# Shaping an antibody against YsxB-like protein

An exposed phenylalanine sits on a strand of YsxB-like protein, amid a site that mixes hydrophobic and charged side chains. The binder is an antibody Fv, numbered sequentially along each chain. All structures and effects on binding described here are computed predictions, not laboratory measurements.

Target sequence: MIKICIETDGYKFIGYNIFGHANFAPKGKDIVCSAVSSIAQTAILGLNEILKKNIIFEQDISLGFLKVMINNPDKDSDLIIRTMALALERLEKIYPQNISVKYNKLN

Starting design: VH: QVQLVQSGAEVKKPGASVKVSCKASGYISDDTFIHWVRQAPGQGLEWMGYIALVYNKAKYNEKFKGKATMTSDTSASTAYMELSSLRSDDTAVYYCARTEFDTNGTFPYWGQGTTVTVSS VL: DIVMTQSPSTLSASVGDRVTITCKASQSIQKLLAWYQQKPGKAPKLLISDASKLESGVPSRFSGSGSGTEFTLTISSLQPDDFATYFCQQKFQTPTTFGQGTKLEIK

Predicted complex (target, then binder):
């Protein structure tokens, strides 16, 4: 299962984390893993290349691990993260045994 | 109830190796991580890395790559850390700690610690 | 690596005193900071997560505050059980790092 945790301080999205493998199909043919990866990487492009946000990016391919933290979150980075989150939640509804999306609120 | 029970104290000579165990009780899932933290005598805490218990896959602090090897036995709910080529400055208490999902690494659960003493 | 610097290194106080321990990060860690208490021969005990969230079973005389690079742990009325060493920990970026500790001693 791929586990996705989206981090918020109650006002803005401050980052997201992804861990695990979908186990939907063999490596190289897993469309669920590919879809999650594409959505998550597109958000990184929006944050880093378009918005020029200072992000912390940490990845371990062998664990299926990705961590993104946004040093200076704002309205524009929220738009990107919210869009990514909606896309991942749609995938979760289609593949509920392979994807889990949850939110962690810092208070 | 979550508990972490570590193996007993070890006394080793320089050049030897040691393997410390950490047995987890309670519910174990695919997002269970066992972290290793060392504390040299009179010193602070140093994070060494973690093992993803179910997957038997480790992530190391770069400082400890080549010194520490982390493994797991999922059927025994046990994490292991092996220290190689021991030196006197490897003398420390080694703790295991558990988190559910290693996103930010806060440690509510700790083992009792394993003292490793390296002396000639 | 993010360096965590605690002050003071040693603090002498009497039962009933209000004490404050400071932790500074070498860069912004937002609110991703934890506080631990450690007594001799014992494992650290988590007191506070996310800068200010008091852990279950921790007495209400403990409180935390701060954001960005500066954080404080406050004990409002010191009790005999509170004489220990205190550590801060940043969980913003891998490797997670700890402050060098503050030893709280009886005066």
């Amino acid at each position: 299962m791929i586990k996705i945790c989206i981090e918020t301080d109650g006002y803005k999205f401050i980052g997201y984390n992804i861990f695990g493998h979908a186990n939907f199909a063999p490596k190289g043919k897993d469309i669920v893993c590919s879809a999650v990866s594409s959505i998550a990487q597109t958000a990184i492009l929006g944050l880093n290349e378009i918005l020029k946000k200072n992000i912390i990016f940490e990845q371990d391919i062998s664990l299926g691990f990705l961590k993104v933290m946004i040093n200076n979150p704002d309205k524009d980075s929220d738009l990107i993260i919210r869009t990514m989150a909606l896309a991942l939640e749609r995938l979760e509804k289609i593949y509920p045994q392979n994807i889990s999306v949850k939110y962690n609120k810092l208070n | 109830q979550v508990q972490l029970v570590q193996s007993g104290a070890e006394v080793k000579k320089p050049g030897a190796s040691v393997k410390v165990s950490c047995k987890a009780s309670g519910y174990i899932s695919d997002d269970t991580f066992i972290h290793w933290v060392r504390q040299a005598p009179g010193q602070g805490l140093e994070w060494m890395g973690y093992i993803a218990l179910v997957y038997n896959k480790a992530k190391y602090n770069e400082k400890f790559k080549g010194k520490a090897t982390m493994t797991s036995d999922t059927s025994a709910s046990t994490a292991y850390m092996e220290l190689s080529s021991l030196r006197s400055d490897d003398t420390a208490v080694y703790y295991c700690a558990r988190t559910e999902f290693d996103t930010n690494g806060t440690f509510p659960y700790w083992g009792q610690g394993t003292t490793v003493t390296v002396s000639s | 690596d993010i360096v965590m610097t605690q002050s003071p290194s040693t603090l002498s106080a009497s039962v009933g005193d209000r004490v404050t321990i400071t932790c500074k990060a070498s860069q912004s860690i937002q609110k991703l900071l934890a506080w631990y208490q450690q007594k001799p021969g014992k494992a650290p005990k988590l007191l506070i997560s996310d800068a200010s969230k008091l852990e279950s079973g921790v007495p209400s005389r403990f409180s935390g505050s701060g954001s960005g690079t500066e954080f404080t742990l406050t004990i409002s009325s010191l009790q005999p059980d509170d004489f220990a060493t205190y550590f801060c920990q940043q969980k913003f970026q891998t490797p997670t790092t700890f402050g060098q500790g503050t030893k709280l001693e009886i005066k």

Each candidate is made from, and compared with, the baseline: the best design so far.

## 1. Heavy-chain 103

Heavy-chain T103, in CDR-H3, rests against target N17. What follows from T to P at position 103?

Result: Predicted affinity falls sharply, and the change is dropped. No reliable binding arrangement emerges, possibly because proline restricts the loop's backbone.

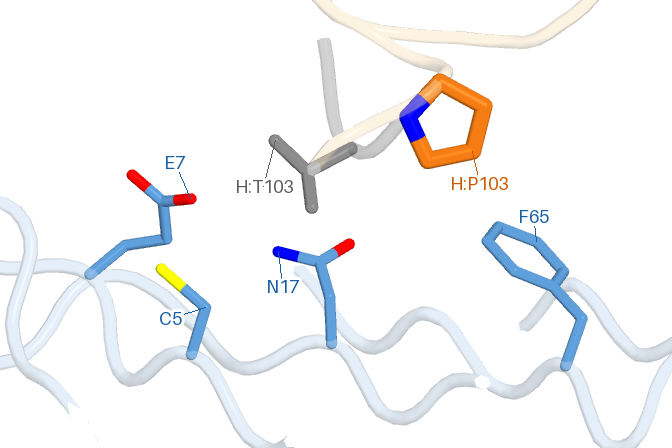
Heavy-chain T to P at position 103 is overlaid on the earlier pose near target C5, E7 and N17, with the old side chain gray, the new orange and target residues blue. The close-ups each come from a single predicted structure, whose polar contacts are dashed; the text follows the consensus of the predictions, so the two can differ.

## 2. Heavy-chain 31

Heavy-chain D31, in CDR-H1, forms a salt bridge with target K3. What does D to S at position 31 do?

Result: Predicted binding is about the same, so the baseline stays. Serine hydrogen-bonds to target K3 and touches F19, which may make up for the salt bridge.

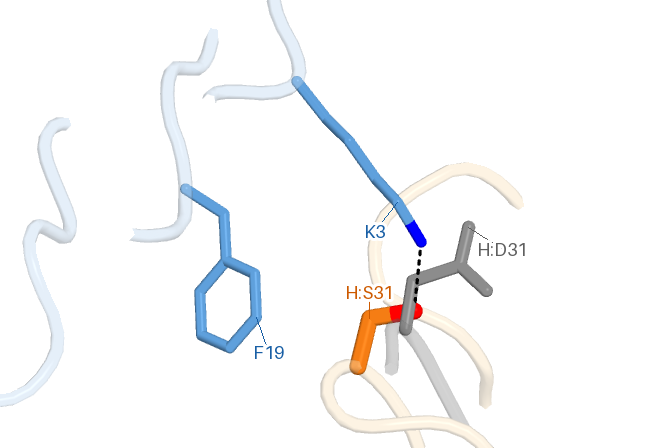
Heavy-chain D to S at position 31 appears with target K3 and F19.

## 3. Light-chain 50

Light-chain D50, in CDR-L2, touches target L106. How does reversing its charge, D to R at position 50, play out?

Result: Predicted affinity hardly moves, and aspartate stays. Arginine forms a salt bridge with target E7 and touches target N104 and L106. Losses elsewhere, including a salt bridge between heavy-chain D30 and target K3, may offset these gains.

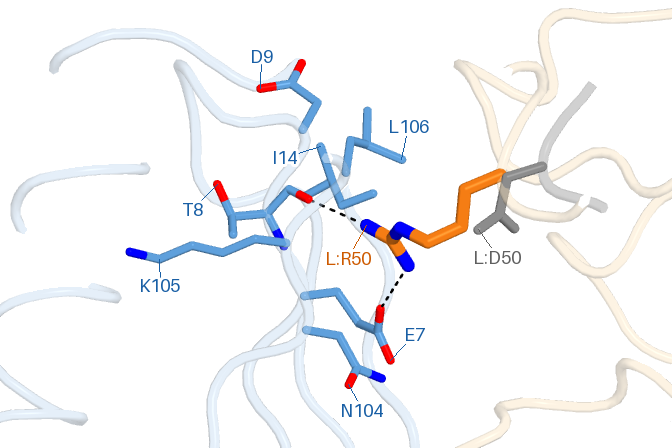
Light-chain D to R at position 50 appears with target E7, N104 and L106.

## 4. Heavy-chain 104 and light-chain 30

Heavy-chain N104 hydrogen-bonds to target E7. Light-chain Q30, in CDR-L1, touches target I14 and hydrogen-bonds to the I70 backbone. What comes of N to P at position 104 with Q to N at position 30?

Result: The candidate is predicted to bind about as well, and neither change is kept. Both hydrogen bonds disappear, while asparagine still touches target I14. Those bonds may matter little, or new contacts elsewhere may compensate.

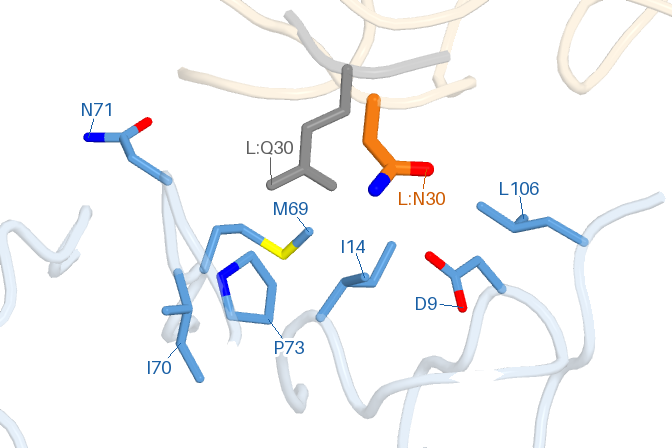
Light-chain Q to N at position 30 appears with target I14 and I70.

## 5. Light-chain 30

Light-chain Q30 still meets target I14 and the I70 backbone. What about Q to F at position 30?

Result: The candidate is predicted to bind more tightly and becomes the baseline. Phenylalanine gives up the hydrogen bond and lies against target I14 and P73, a nonpolar patch that probably suits a ring better than an amide. Other contacts shift too, with heavy-chain A52 and Y55 replacing Y50 against target L63.

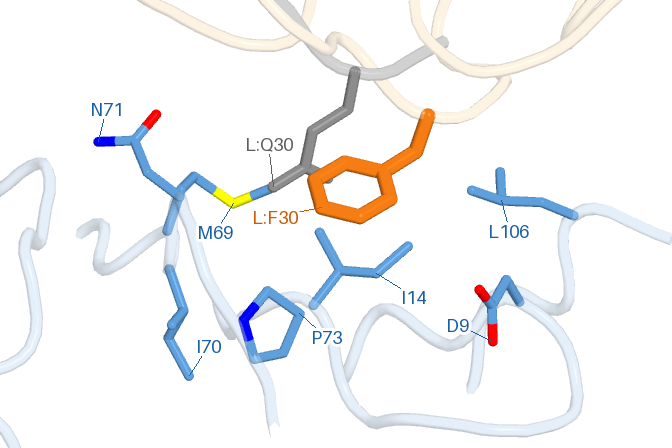
Light-chain Q to F at position 30 appears with target I14, I70 and P73.

## 6. Heavy-chain 57

In this baseline, heavy-chain K57 of CDR-H2 touches target L63 and forms a salt bridge with D60. What does K to R at position 57 do?

Result: Predicted affinity rises, and arginine is carried forward. It keeps those contacts and adds a hydrogen bond to target S62. Its broad guanidinium group plausibly serves the acid and the hydroxyl at once.

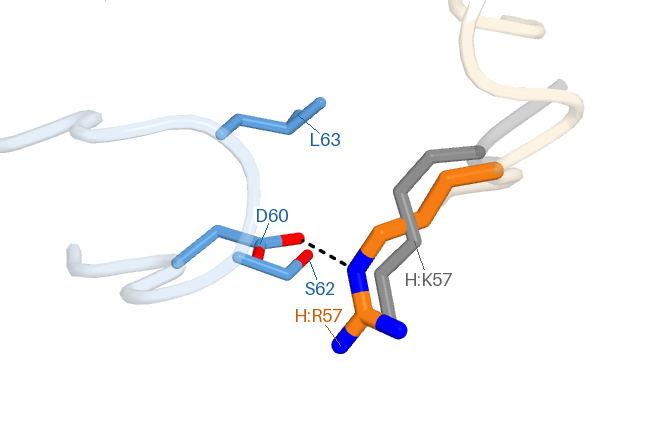
Heavy-chain K to R at position 57 appears with target D60, S62 and L63.

## 7. Heavy-chain 103 and light-chain 32

Heavy-chain T103 now lacks a lasting target contact, while light-chain L32, in CDR-L1, touches target L106. What follows from T to R at position 103 with L to F at position 32?

Result: The pair outperforms the baseline in silico, and both changes are kept. Phenylalanine spans target E7, I14, M69 and L106, whereas arginine finds no consistent partner. The wider packing may help, but this candidate cannot separate the two effects.

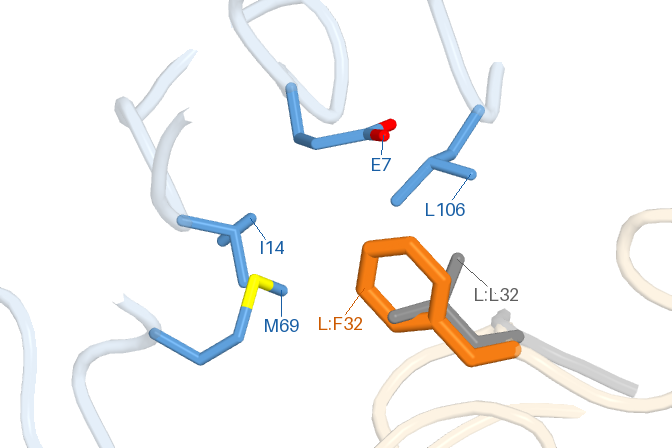
Light-chain L to F at position 32 appears with target E7, I14, M69 and L106.

## 8. Light-chain 32 and 93

Light-chain F32 covers target E7, I14, M69 and L106, and light-chain Q93, in CDR-L3, touches target I56. How do F to A at position 32 and Q to E at position 93 fare together?

Result: They are predicted to impair binding greatly and are dropped. Alanine loses the ring's contacts, while glutamate still touches target I56. Hydrogen bonds from light-chain D50 and K53 to the target's C-terminal stretch also vanish. Lost packing, added charge or both could be responsible.

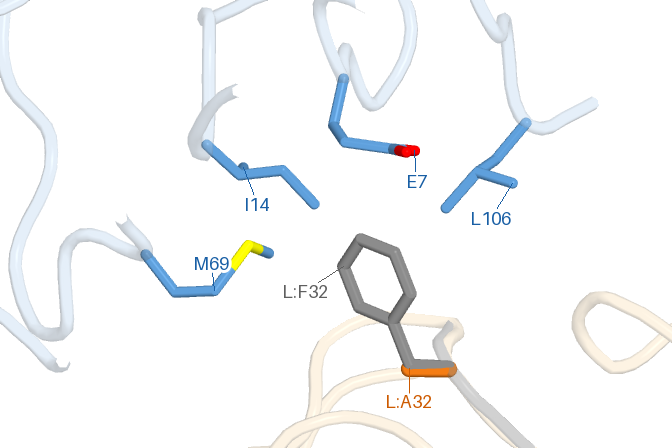
Light-chain F to A at position 32 appears with target E7, I14, M69 and L106.

## 9. Light-chain 32

Light-chain F32 covers that same patch. What happens with F to L at position 32 alone?

Result: Predicted affinity is essentially unchanged, and phenylalanine stays. Leucine touches only target L106, and heavy-chain D102 gains a salt bridge with target K102. The ring's extra contacts seem dispensable, so heavy-chain R103 may contribute to candidate 7's gain, although its contacts do not explain how.

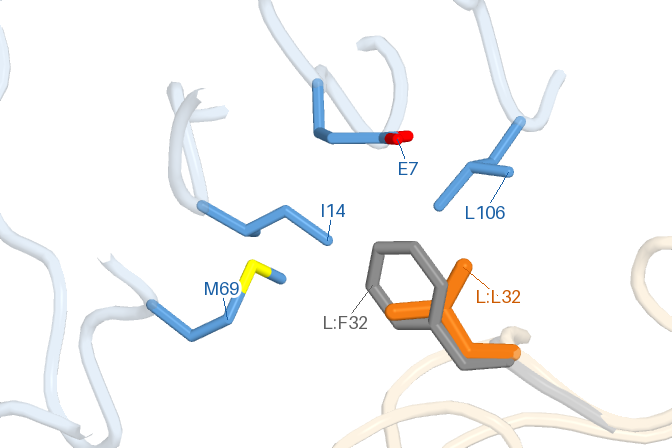
Light-chain F to L at position 32 appears with target E7, I14, M69 and L106.

## 10. Light-chain 32 and 94

Light-chain F32 lies on the patch around target M69. Light-chain T94, in CDR-L3, hydrogen-bonds to target E58 through both backbone and side chain. What comes of F to V at position 32 with T to I at position 94?

Result: The candidate is predicted to bind far more weakly and is set aside. Valine reaches only target L106, and isoleucine touches E58 without hydrogen bonding. Light-chain D50 and K53 again lose their hydrogen bonds. Either change could contribute to the decline.

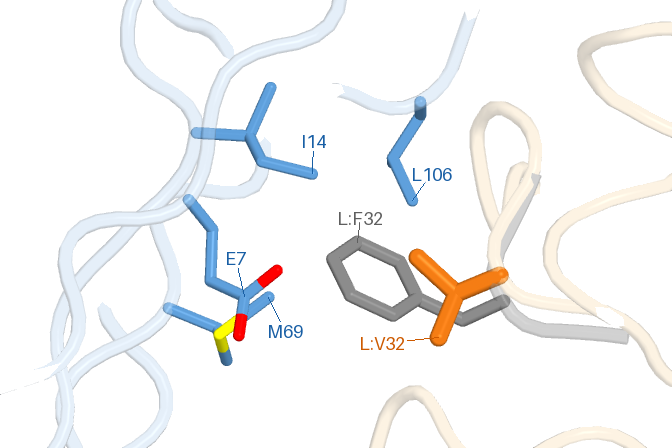
Light-chain F to V at position 32 appears with target E7, I14, M69 and L106.

## 11. Light-chain 94

Light-chain T94 offers its hydroxyl and backbone to target E58. What does T to S at position 94 do?

Result: Predicted binding holds level, and threonine stays. Serine keeps only the backbone hydrogen bond, while heavy-chain K59 gains a salt bridge with target E58. The side-chain bond appears replaceable.

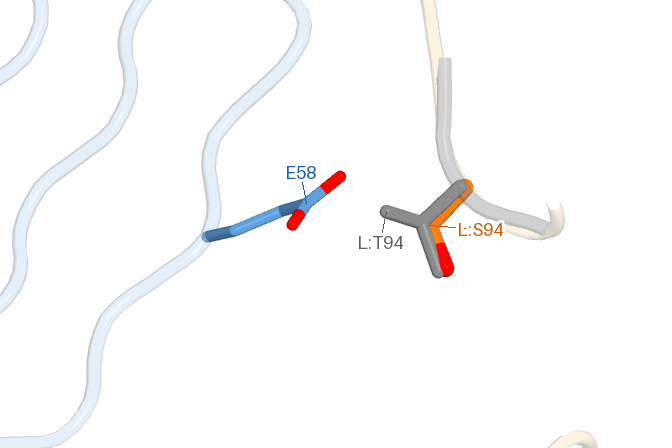
Light-chain T to S at position 94 appears with target E58.

## 12. Light-chain 94

With light-chain T94 still bonded to target E58, what does T to L at position 94 do?

Result: The candidate underperforms in silico and is dropped. Leucine keeps the backbone bond and leans on target E58. Since serine also lacks the side-chain bond, the likelier problem is nonpolar bulk beside a charged group.

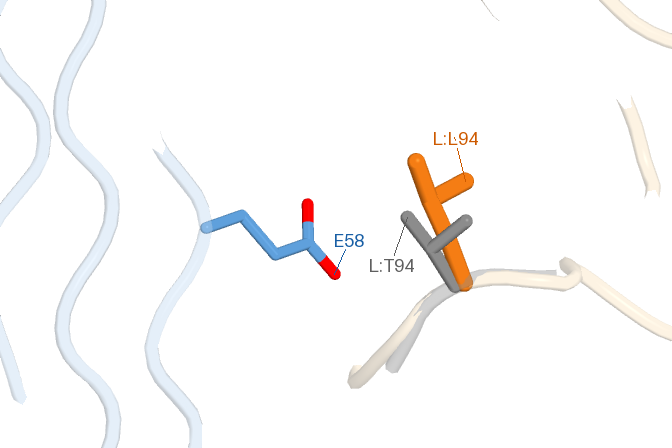
Light-chain T to L at position 94 appears with target E58.

## 13. Light-chain 91 and 92

In CDR-L3, light-chain K91 only grazes target K67. Light-chain F92 lies against target I56, M69 and N71, and its backbone hydrogen-bonds to K67. What follows from K to W at position 91 with F to Q at position 92?

Result: Predicted affinity falls steeply, and the baseline stands. The antibody cannot be placed with confidence. Losing the phenylalanine's packing, crowding by tryptophan or both may be the cause.

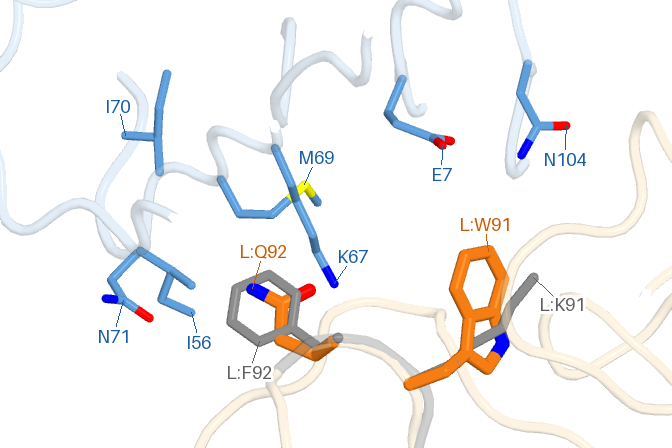
Light-chain K to W at position 91 and F to Q at position 92 are overlaid on the earlier pose near target I56, K67, M69 and N71.

## 14. Heavy-chain 31

Heavy-chain D31 now touches target F19 as well as pairing with K3. How does D to A at position 31 fare?

Result: It is predicted to bind worse, so aspartate stays. Alanine touches target F19 but loses K3, and heavy-chain F101 loses target C5. Given serine's neutral outcome on an earlier baseline, target K3 seems to want a polar partner, though not necessarily a charged one.

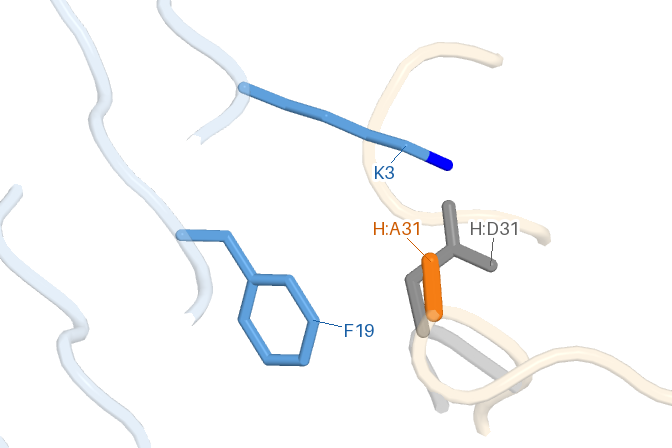
Heavy-chain D to A at position 31 appears with target K3 and F19.

## 15. Heavy-chain 55 and 101

Heavy-chain Y55, in CDR-H2, touches target H21 and L63. Heavy-chain F101, in CDR-H3, lies across target strand residues K3 to C5 and N17 to F19. What comes of Y to N at position 55 with F to Q at position 101?

Result: The pair is predicted to impair binding severely and is discarded. No dependable model of the complex emerges. Trading rings for amides probably removes important packing, but neither change can be singled out.

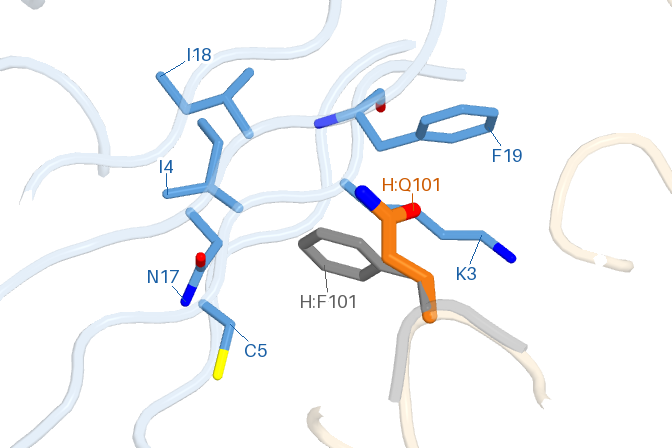
Heavy-chain F to Q at position 101 is overlaid on the earlier pose near target K3, C5, N17 and F19.

## What the target wants

Candidate 7 is the best overall, with a confidently modelled interface, and is predicted to bind far more tightly than the start. It carries heavy-chain K to R at position 57 and T to R at position 103, plus light-chain Q to F at position 30 and L to F at position 32.

Final design: VH: QVQLVQSGAEVKKPGASVKVSCKASGYISDDTFIHWVRQAPGQGLEWMGYIALVYNRAKYNEKFKGKATMTSDTSASTAYMELSSLRSDDTAVYYCARTEFDRNGTFPYWGQGTTVTVSS VL: DIVMTQSPSTLSASVGDRVTITCKASQSIFKFLAWYQQKPGKAPKLLISDASKLESGVPSRFSGSGSGTEFTLTISSLQPDDFATYFCQQKFQTPTTFGQGTKLEIK

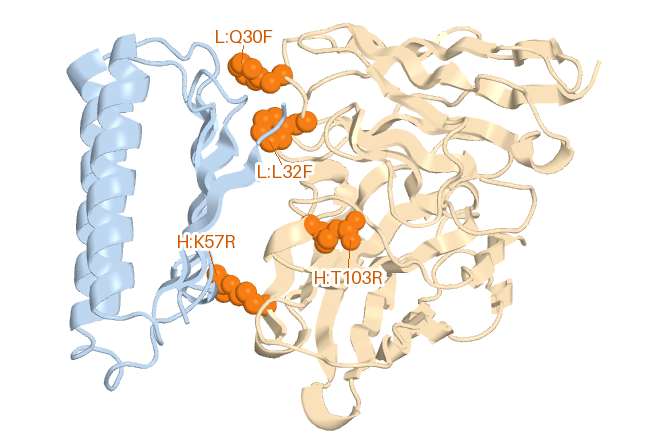
The final complex shows the target in pale blue and the binder in pale orange, with changed side chains as orange spheres.

The predictions most clearly favor phenylalanine at light-chain 30, against target I14 and P73, and arginine at heavy-chain 57, beside target D60 and S62. They also favor a polar partner for target K3 at heavy-chain 31 and a small polar residue facing target E58 at light-chain 94. With arginine at heavy-chain 103, either phenylalanine or leucine serves at light-chain 32.

On the less certain evidence of paired changes, the predictions favor keeping the rings at heavy-chain 55 and 101 and light-chain 92, and not shrinking light-chain 32 to valine or alanine. They argue against proline at heavy-chain 103, alanine at heavy-chain 31 and nonpolar bulk at light-chain 94.